Substitutions in a minibinder against a sensor histidine kinase

The target is a sensor histidine kinase from Actinomycetes, possibly a single domain of it.

Target sequence: MPLPTRLAMGEVGGRLPATVERTAYFVVAEALTNAVKHAAAQTLTVTLEHVPRRLVIGVTDDGVGGATQQAGAGLHGLADRVDALGGRFILHSPAGGGTQLRVELPCGS

Starting binder: MKIEIEIKDGISLELLLLIALSALEAEFKLKNPDKNISEFEKDLKKVNDILAKGDPEKGQKEMIKILKKYGLKELEEPAKELEKEVKEKKR

Co-folded model of the target and the binder:
């Protein structure tokens, strides 16, 4: 059956710290909500990767851009959550240039 | 909108499935902007809260209930893998 959503997965790992996994979920869920509301994108890509001591989350779309940490409650609240964990929140969303979000969450392993 | 999810090595099935369910929710909202999906959103929040408390067996069981409740064909393979893990108690 054709899927509008495509999922590719590597080897399954164990659980990361619960706060890290919860925050990763909120990052992706909020980015998806913003894309639905604002992006008019043809494609949105989500990447999760566990590297040494960090969980790296990427969300990229080819929509209208213009997202900022100050645009609505979602993204600035998200940046605050990431910062509270000692993570990095990097957003690049020029008007007409889509949105590129990268979040890094420390996870000790 | 097409949503592509790439989960690299080292990510738990629980987090993978939460991400995938969120993507399917977003896709449904795009196709059905006026429909109310608050029950689905509550179900996802419940599972995430259970997993956050560090009760993985209960969280896994609730995830399986959601996957069966909504009949999500897109998640059949990861759902089967999760059910296998729960039955075998690999943890």
């Amino acid at each position: 059956m054709p899927l509008p959503t495509r999922l590719a997965m590597g080897e399954v790992g164990g659980r990361l710290p619960a706060t890290v996994e919860r925050t990763a979920y909120f990052v992706v869920a909020e980015a998806l909500t913003n894309a639905v509301k604002h992006a008019a994108a043809q494609t949105l890509t989500v990447t999760l990767e566990h590297v040494p001591r960090r969980l790296v989350i990427g969300v990229t779309d080819d929509g209208v851009g213009g997202a900022t940490q100050q645009a609505g409650a979602g993204l600035h609240g998200l940046a605050d959550r990431v910062d509270a964990l000692g993570g990095r929140f990097i957003l690049h969303s020029p008007a007409g240039g889509g949105t590129q979000l990268r979040v890094e969450l420390p996870c000790g392993s | 909108m097409k949503i592509e999810i790439e989960i690299k090595d080292g990510i738990s099935l629980e987090l993978l499935l939460l991400i995938a369910l969120s993507a399917l929710e977003a896709e449904f909202k795009l196709k059905n902007p006026d429909k109310n999906i608050s029950e689905f959103e509550k179900d996802l929040k419940k599972v995430n809260d259970i997993l956050a408390k560090g009760d993985p067996e209960k969280g896994q069981k609730e995830m399986i209930k959601i996957l069966k409740k909504y009949g999500l064909k897109e998640l059949e393979e990861p759902a089967k893998e999760l059910e296998k893990e729960v039955k075998e108690k690999k943890r």

All structures and binding changes here are computer predictions, not laboratory measurements.

1. Q: Relative to the starting design, is the E27D, L51Y variant a tighter or a looser binder? A: Neither; predicted affinity is about the same. In the binder's first helix, the shorter D27 still rests against target P4 but loses the hydrogen bond to T5. In the second helix, Y51 gives up the backbone hydrogen bond that L51 makes to target R15. Neither bond seems essential, although new contacts, including a salt bridge from binder K8 to target E49, may compensate. The starting design stays.

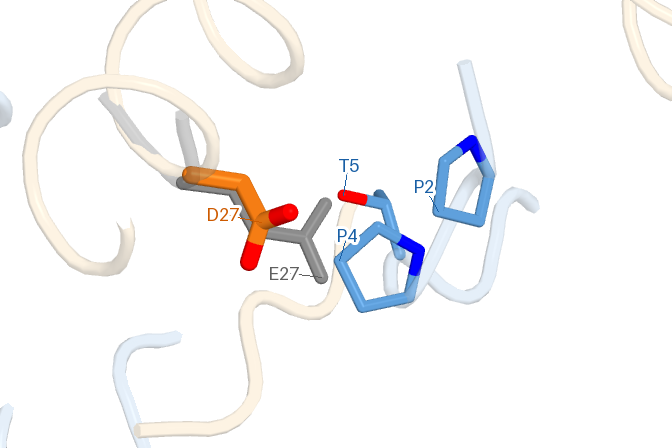
E27D beside target P2, P4 and T5, with the old side chain gray, the new one orange and target residues blue. Only one of the repeated predictions is pictured each time, with dashes for its possible hydrogen bonds; the discussion ignores those that don't recur across predictions.

2. Q: Is the S12A, L15I, A23H variant an improvement over the starting design? A: No, it is predicted to be a large step backward, and it is dropped. The variant cannot be placed reliably on the target, so only the old contacts offer clues. Binder S12, in a loop, hydrogen-bonds to target E21, which an alanine side chain cannot do. In the first helix, L15 lies against target E21, A24 and L48, while A23 grazes T5 and L32. A branched isoleucine or a bulky, polar histidine might fit poorly there, but the substitutions cannot be judged separately.

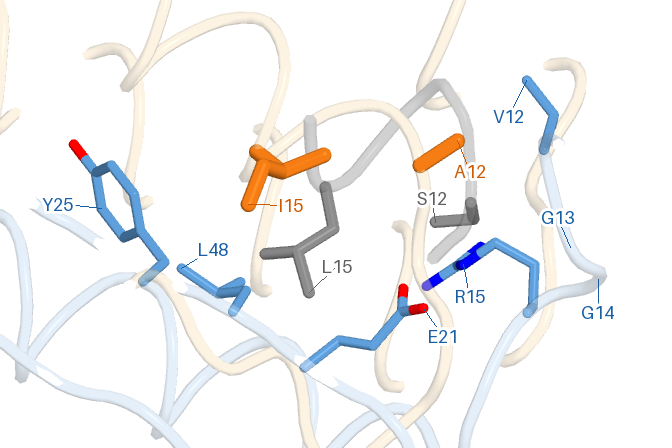
L15I and S12A, laid onto the earlier design's pose, near target R15, E21, Y25 and L48.

3. Q: What happens to binding when the binder carries E4D, I5P and E85D? A: It probably deteriorates sharply, so none is kept. The binder's first strand pairs with target strands on both sides. D4 retains the backbone hydrogen bonds to target L44 and V46, but P5 loses those that I5 makes to R6 and A8. Position 85, in the fourth helix, has no lasting contact either way. Proline lacks a backbone NH and distorts strands, making I5P the likeliest cause, though it is not tested alone.

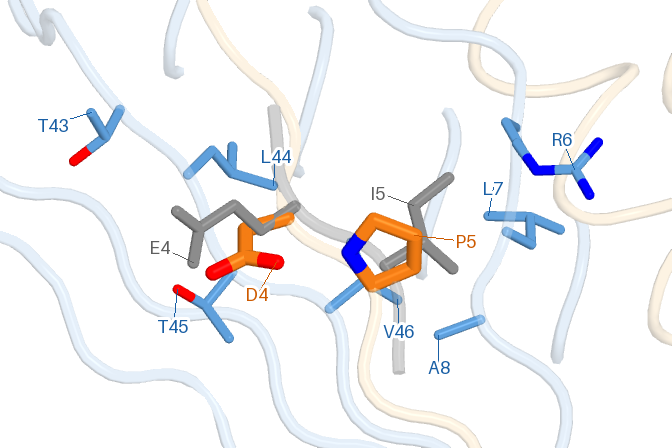
E4D and I5P among target R6, L7, A8 and T43 to V46.

4. Q: Do E4T, E27R and E74Y compromise recognition of the target? A: No, predicted recognition is essentially unaffected, and the starting design stays. Binder T4 loses contact with target T43 but keeps its backbone pairing with L44 and V46. R27 and the loop residue Y74 only brush target P4 and T5, whereas the original glutamates make closer contacts with the segment from L3 to T5. Those side-chain contacts appear replaceable.

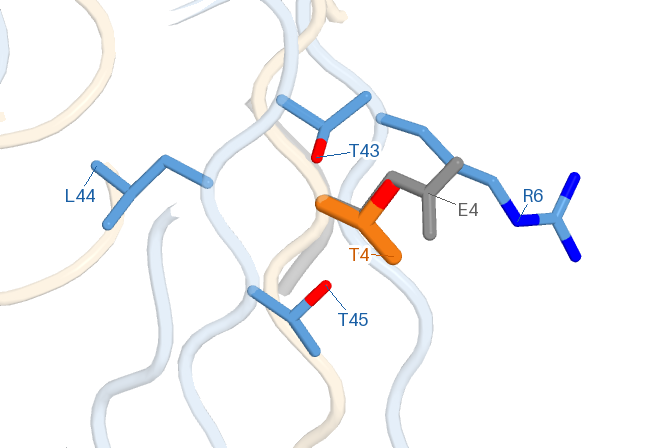
E4T beside target R6, T43, L44 and T45.

5. Q: Would you expect S22F, P78L and E85V to destabilise the complex? A: Yes, it is likely destabilised, and they are discarded. In the binder's first helix, F22 presses against target Y25 and A29, which serine only grazes. In the fourth helix, L78 newly reaches target L7 and M9, and V85 brushes V12. However, binder L15 loses target E21, and binder A26 loses L32. The large ring may prop the first helix away from the target, though any of the substitutions could contribute.

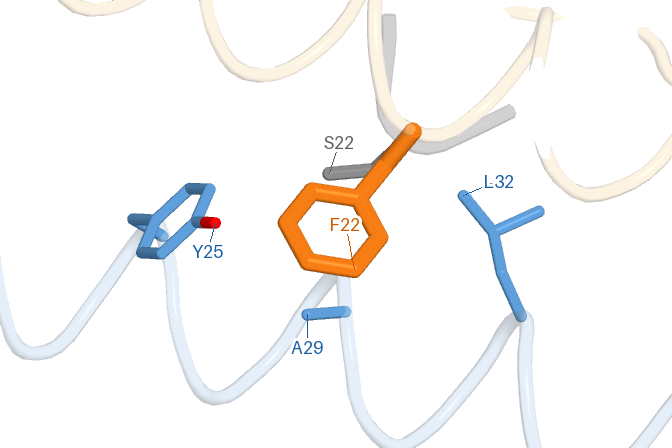
S22F facing target Y25, A29 and L32.

6. Q: Is the E6R, L51V, E81Q variant a tighter or a looser binder than the starting design? A: Neither; modelled affinity roughly matches, so nothing is carried forward. On the binder's strand, R6 keeps the backbone bonds to target V46 and L48 and adds contact with T45 and T47. Q81, in the fourth helix, settles against target M9, while V51 loses the bond to R15. The tolerated charge reversal suggests that position 6 contributes mainly through its backbone.

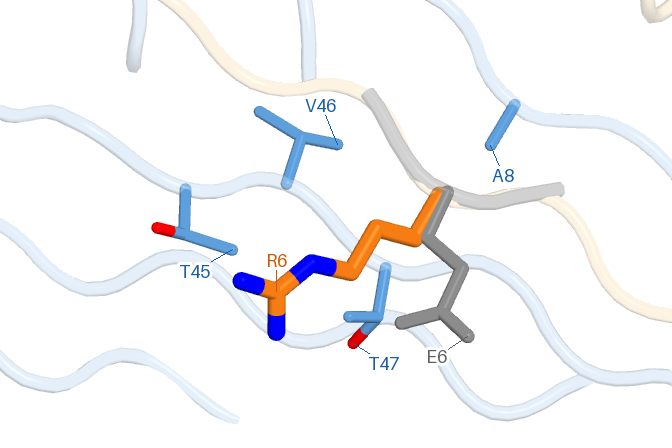
E6R near target A8, T45, V46 and T47.

7. Q: Is the E4M, L16F variant an improvement over the starting design? A: No, it is predicted to be on par, and is not kept. Binder M4 drops the contact with target T43 but preserves the strand pairing. In the first helix, F16 touches target L7 as well as M9, the residue that leucine already contacts. This hydrophobic patch seems to accept a ring without rewarding it.

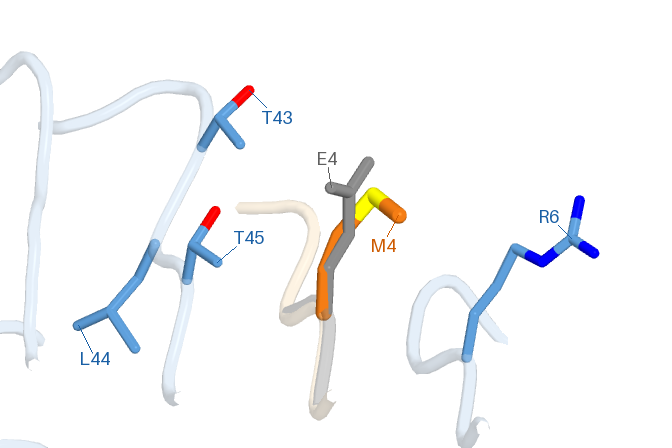
E4M beside target R6, T43, L44 and T45.

8. Q: What happens to binding when the binder carries K2H and S22A? A: It probably improves, and this becomes the best design so far. Binder H2 keeps the strand pairing with target Q42 and L44 and adds a side-chain hydrogen bond to the Q42 backbone. A22 nestles against Y25, V28 and A29 on the target's helix, and nearby binder L21 and E25 now engage Y25 too. Alanine is small, nonpolar and favors helices, so it may allow a closer fit than serine or phenylalanine. Either substitution could supply the gain.

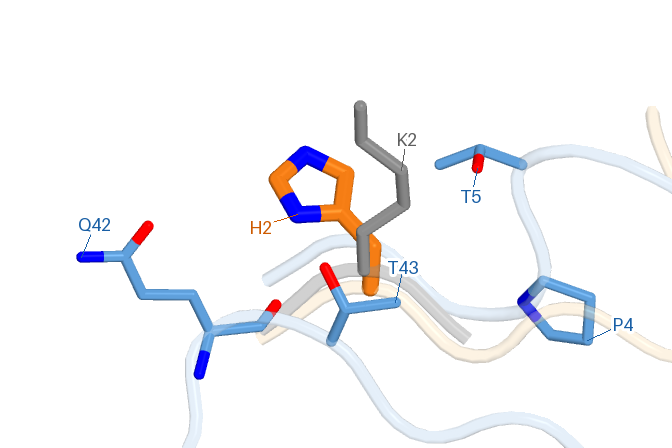
K2H near target P4, T5, Q42 and T43.

9. Q: Do I7A, A23I and K89A compromise recognition, compared with the best design so far? A: No, predicted recognition improves, and all are carried forward. On the binder's strand, A7 loses target L48 but keeps M9 and the backbone bonds to A8 and G10. I23 packs against target V28 and L32, where alanine barely reaches L32. A89, in the fourth helix, mostly withdraws from target V12. Isoleucine plausibly fills a hydrophobic gap between the helices, but its share is not isolated. Binder S12 also loses its bond to target E21, so that bond appears dispensable.

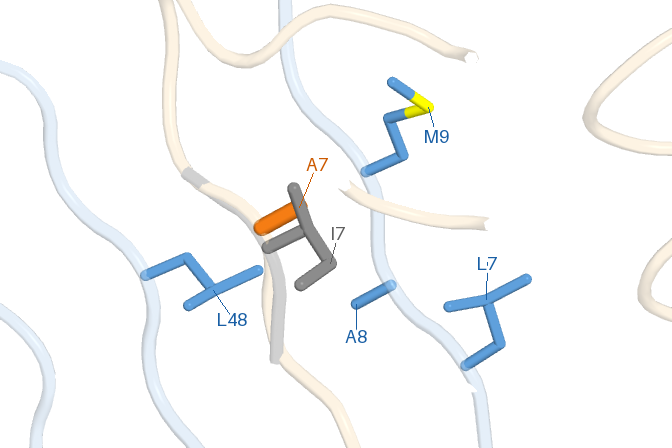
I7A among target L7, A8, M9 and L48.

10. Q: Would you expect K8G, L21A and L30Y to destabilise the complex? A: Yes, probably severely, so they are discarded. In the loop after the binder's strand, G8 keeps its backbone bond to target L48 but no longer touches T47 or E49. In the first helix, A21 barely reaches target Y25, which leucine lies against. Y30 retains target V36 but loses T33 and K37. Each substitution thins the packing, and the losses may add up.

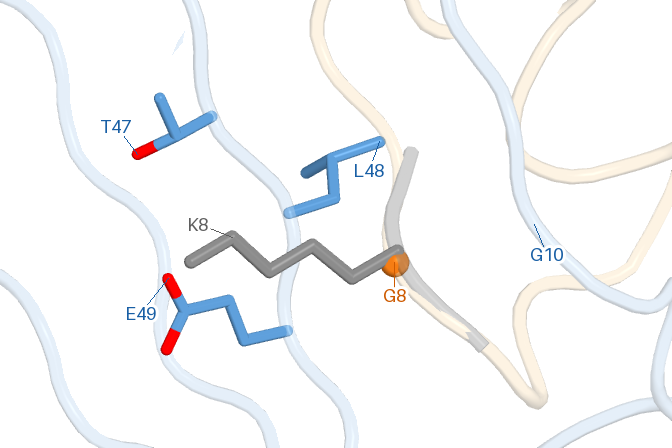
K8G beside target G10, T47, L48 and E49.

11. Q: Relative to the best design so far, is the E14H variant a tighter or a looser binder? A: Looser, by prediction, and it is not kept. Binder E14, early in the first helix, forms a salt bridge with target R15. Histidine still touches the arginine but has no negative charge to pair with it. Since this is the only substitution, the missing salt bridge is the most direct explanation.

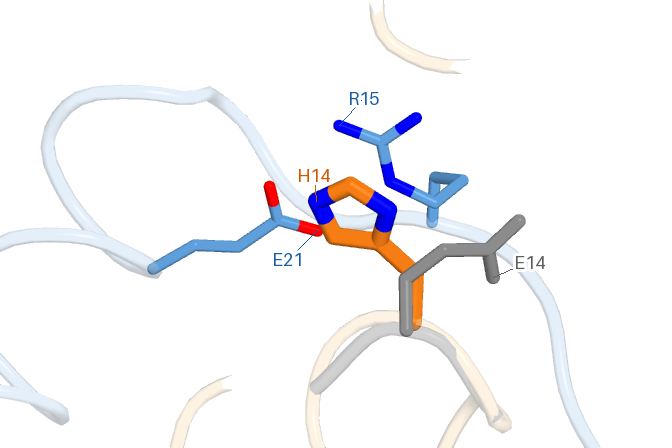
E14H near target R15 and E21.

12. Q: Is the P78M variant an improvement over the best design so far? A: Yes, a predicted improvement, and it is carried forward. Binder P78, in the fourth helix, only skims target L3, whereas the long, flexible methionine packs against T5. Binder H2 also gains contact with target L3 and a hydrogen bond to the P4 backbone. Methionine may help seat the target's N-terminal segment. Leucine at this position reaches L7 and M9 instead in round 5, where other substitutions obscure its effect.

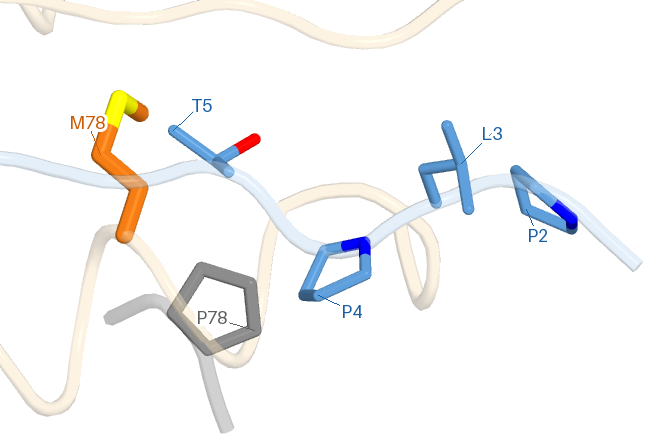
P78M beside target P2, L3, P4 and T5.

13. Q: What happens to binding when the binder carries L51F and G54L? A: It probably deteriorates greatly, and both are dropped. Binder L51 has a backbone bond to target R15, and G54, in the following loop, brushes that arginine. Neither replacement holds a target contact, and binder E14 loses its salt bridge to R15. Tyrosine and valine at position 51 lose the same backbone bond in variants that stay level, so suspicion falls on G54L. The loop may need glycine's flexibility, though this is not tested alone.

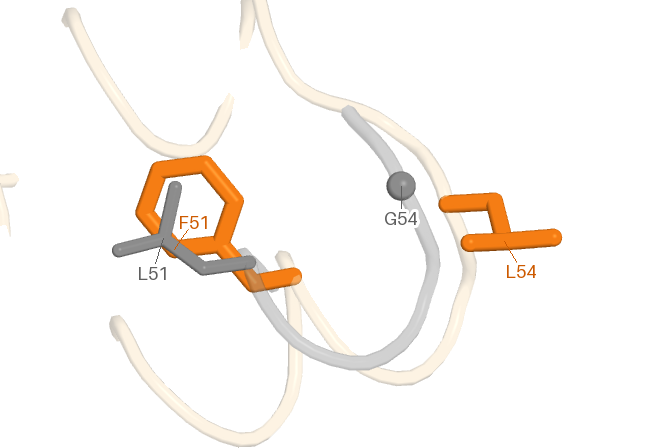
L51F and G54L, with the old binder laid onto the new pose and no target residue close enough to draw.

14. Q: Does P56Y compromise recognition of the target? A: Yes, predicted recognition is heavily compromised, so proline stays. Binder P56, in the third helix, has no lasting target contact. Tyrosine reaches target R15, yet at the far end of the interface binder M1 loses target L32 and A35, and binder H2 loses L3. The new contact does not itself explain the decline. Proline may help shape the binder, or the ring may shift how it sits.

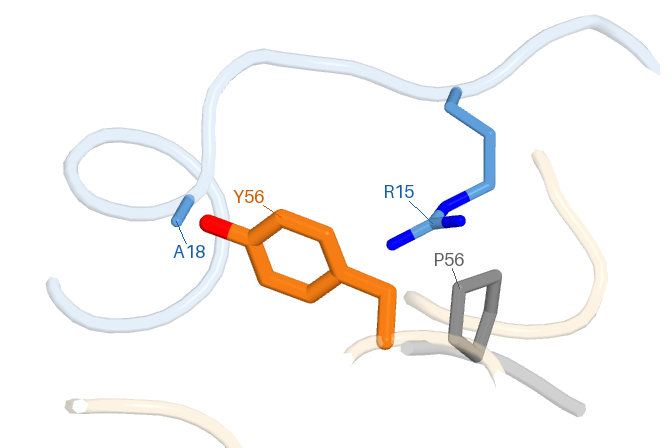
P56Y near target R15 and A18, with the old binder laid onto the new pose.

15. Q: Would you expect E4T, E14H and I19V to destabilise the complex? A: Yes, the predicted destabilisation is large, and none is kept. Binder T4 preserves the strand pairing but loses target T45. H14 again forfeits the salt bridge to target R15. In the first helix, the shorter V19 keeps target V28 and L48 but loses A24. E14H is unfavorable alone, and the small packing losses may compound its effect.

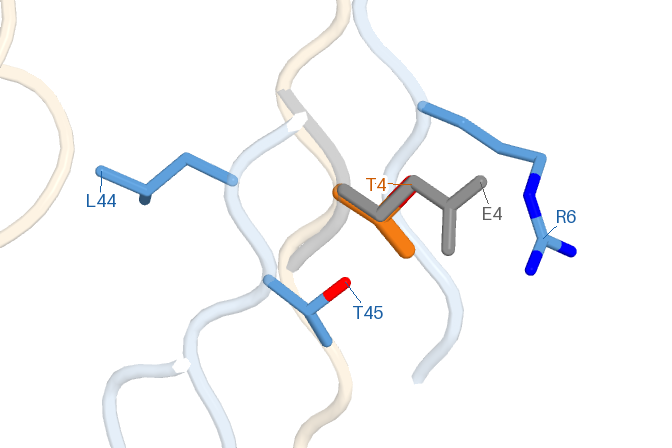
E4T beside target R6, L44 and T45.

16. Q: Relative to the best design so far, is the E4T, P56Y variant a tighter or a looser binder? A: Much looser, as modelled, so it is discarded. Binder T4 keeps the glutamate's contacts with target L44, T45 and V46. Y56 touches and hydrogen-bonds to target R15, while binder E14 loses its salt bridge there. Tyrosine may compete for the arginine, and round 14 shows that P56Y alone suffices for a large predicted loss.

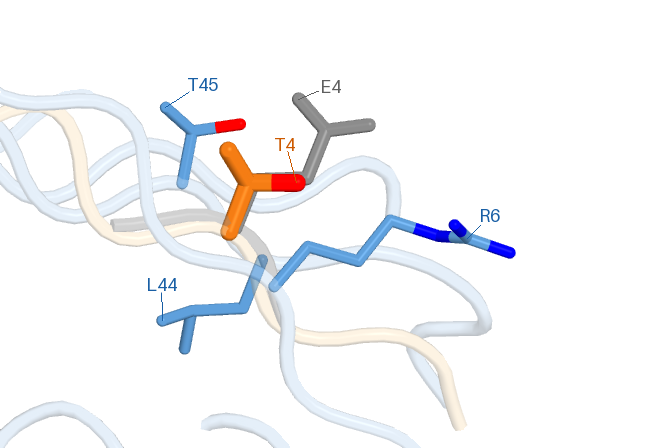
E4T with target R6, L44 and T45.

17. Q: Is the E14H, K80E variant an improvement over the best design so far? A: No, it is a predicted step backward, and is dropped. Binder H14 again touches target R15 without a salt bridge. Position 80, in the fourth helix, makes no lasting target contact as lysine or glutamate. The outcome resembles E14H alone, suggesting that an acid placed away from the interface cannot replace one beside R15.

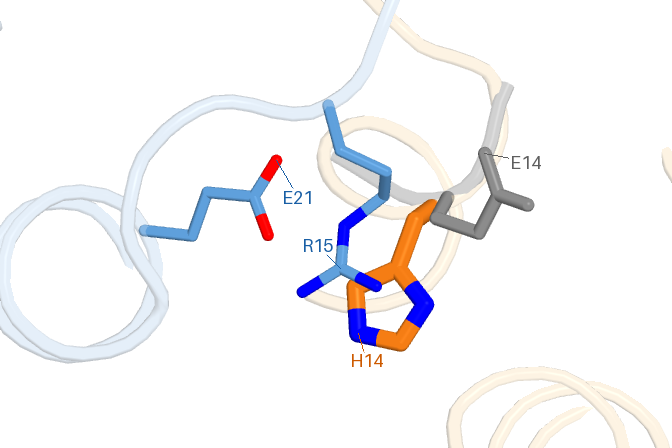
E14H with target R15 and E21.

18. Q: What happens to binding when the binder carries only K8G? A: It probably deteriorates, so lysine stays. Glycine keeps the backbone bond to target L48 but loses the lysine's contacts with T47 and E49, and binder I11 also loses E49. A new bond from the binder's G10 backbone to target H50 apparently does not compensate. Lysine's long, positive side chain suits the acidic E49, and glycine may also loosen the loop. The milder decline than in round 10 suggests that L21A or L30Y adds a cost there.

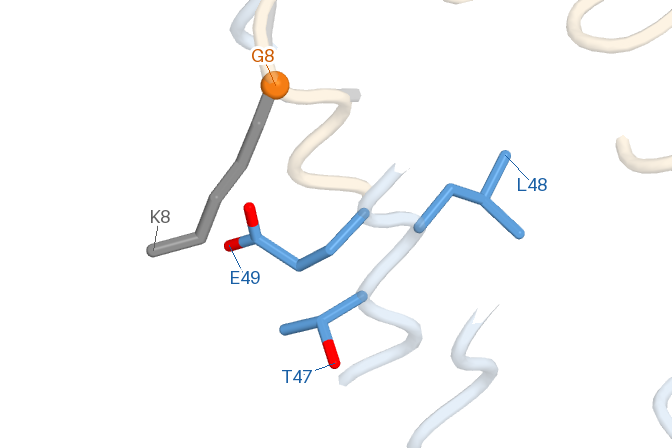
K8G beside target T47, L48 and E49.

19. Q: Does I19V alone compromise recognition of the target? A: No, predicted recognition is about the same, and the best design so far stands. Binder V19 gives up target A24 but still packs against V28 and L48. A slightly smaller hydrophobic residue seems sufficient here, so I19V alone does not account for the drop in round 15.

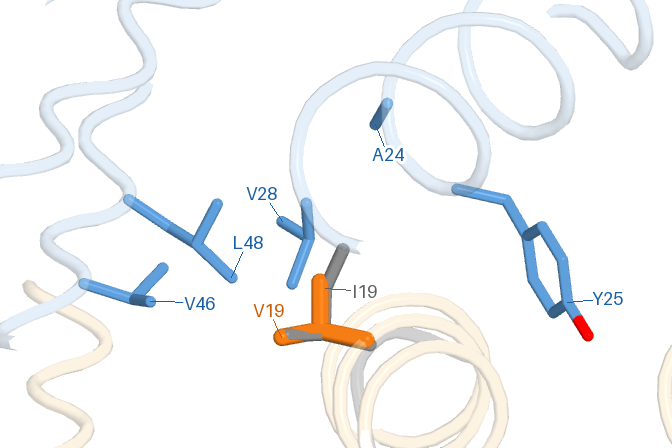
I19V among target A24, Y25, V28, V46 and L48.

The best design overall comes from round 12. It carries K2H, I7A, S22A, A23I, P78M and K89A, has a confidently modelled interface, and is predicted to bind far better than the starting design.

Final binder: MHIEIEAKDGISLELLLLIALAILEAEFKLKNPDKNISEFEKDLKKVNDILAKGDPEKGQKEMIKILKKYGLKELEEMAKELEKEVKEAKR

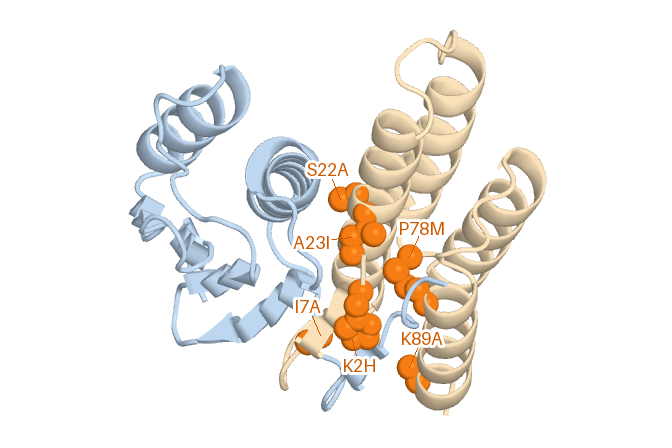
The whole final complex, with the target pale blue, the binder pale orange and side chains that differ from the start as orange spheres.

For this target, the predictions favor a binder whose residues 2 to 8 pair through their backbone with target R6 to G10 on one side and Q42 to L48 on the other. Side chains at binder positions 4 and 6 can vary, and alanine is enough at 7, but proline within the strand is best avoided. Histidine is favored at position 2, and lysine over glycine at 8, beside target T47 and E49.

The binder's first helix does best with a fitted nonpolar face against the target's helix: isoleucine or valine at 19, a small alanine at 22, isoleucine at 23, and the original leucines at 15, 21 and 30. Rings at 22, 23 and 30 appear only in variants predicted to bind less well. Like the preferences at 2 and 7, most of these helix choices rest on combined substitutions.

Single substitutions give firmer support for glutamate at binder position 14 opposite target R15, methionine at 78 against target T5, and keeping proline at 56. Glycine at 54 is probably worth keeping too. The predictions favor preserving the strand pairing, the salt bridge and the binder's shape over adding bulky side chains merely to reach the target.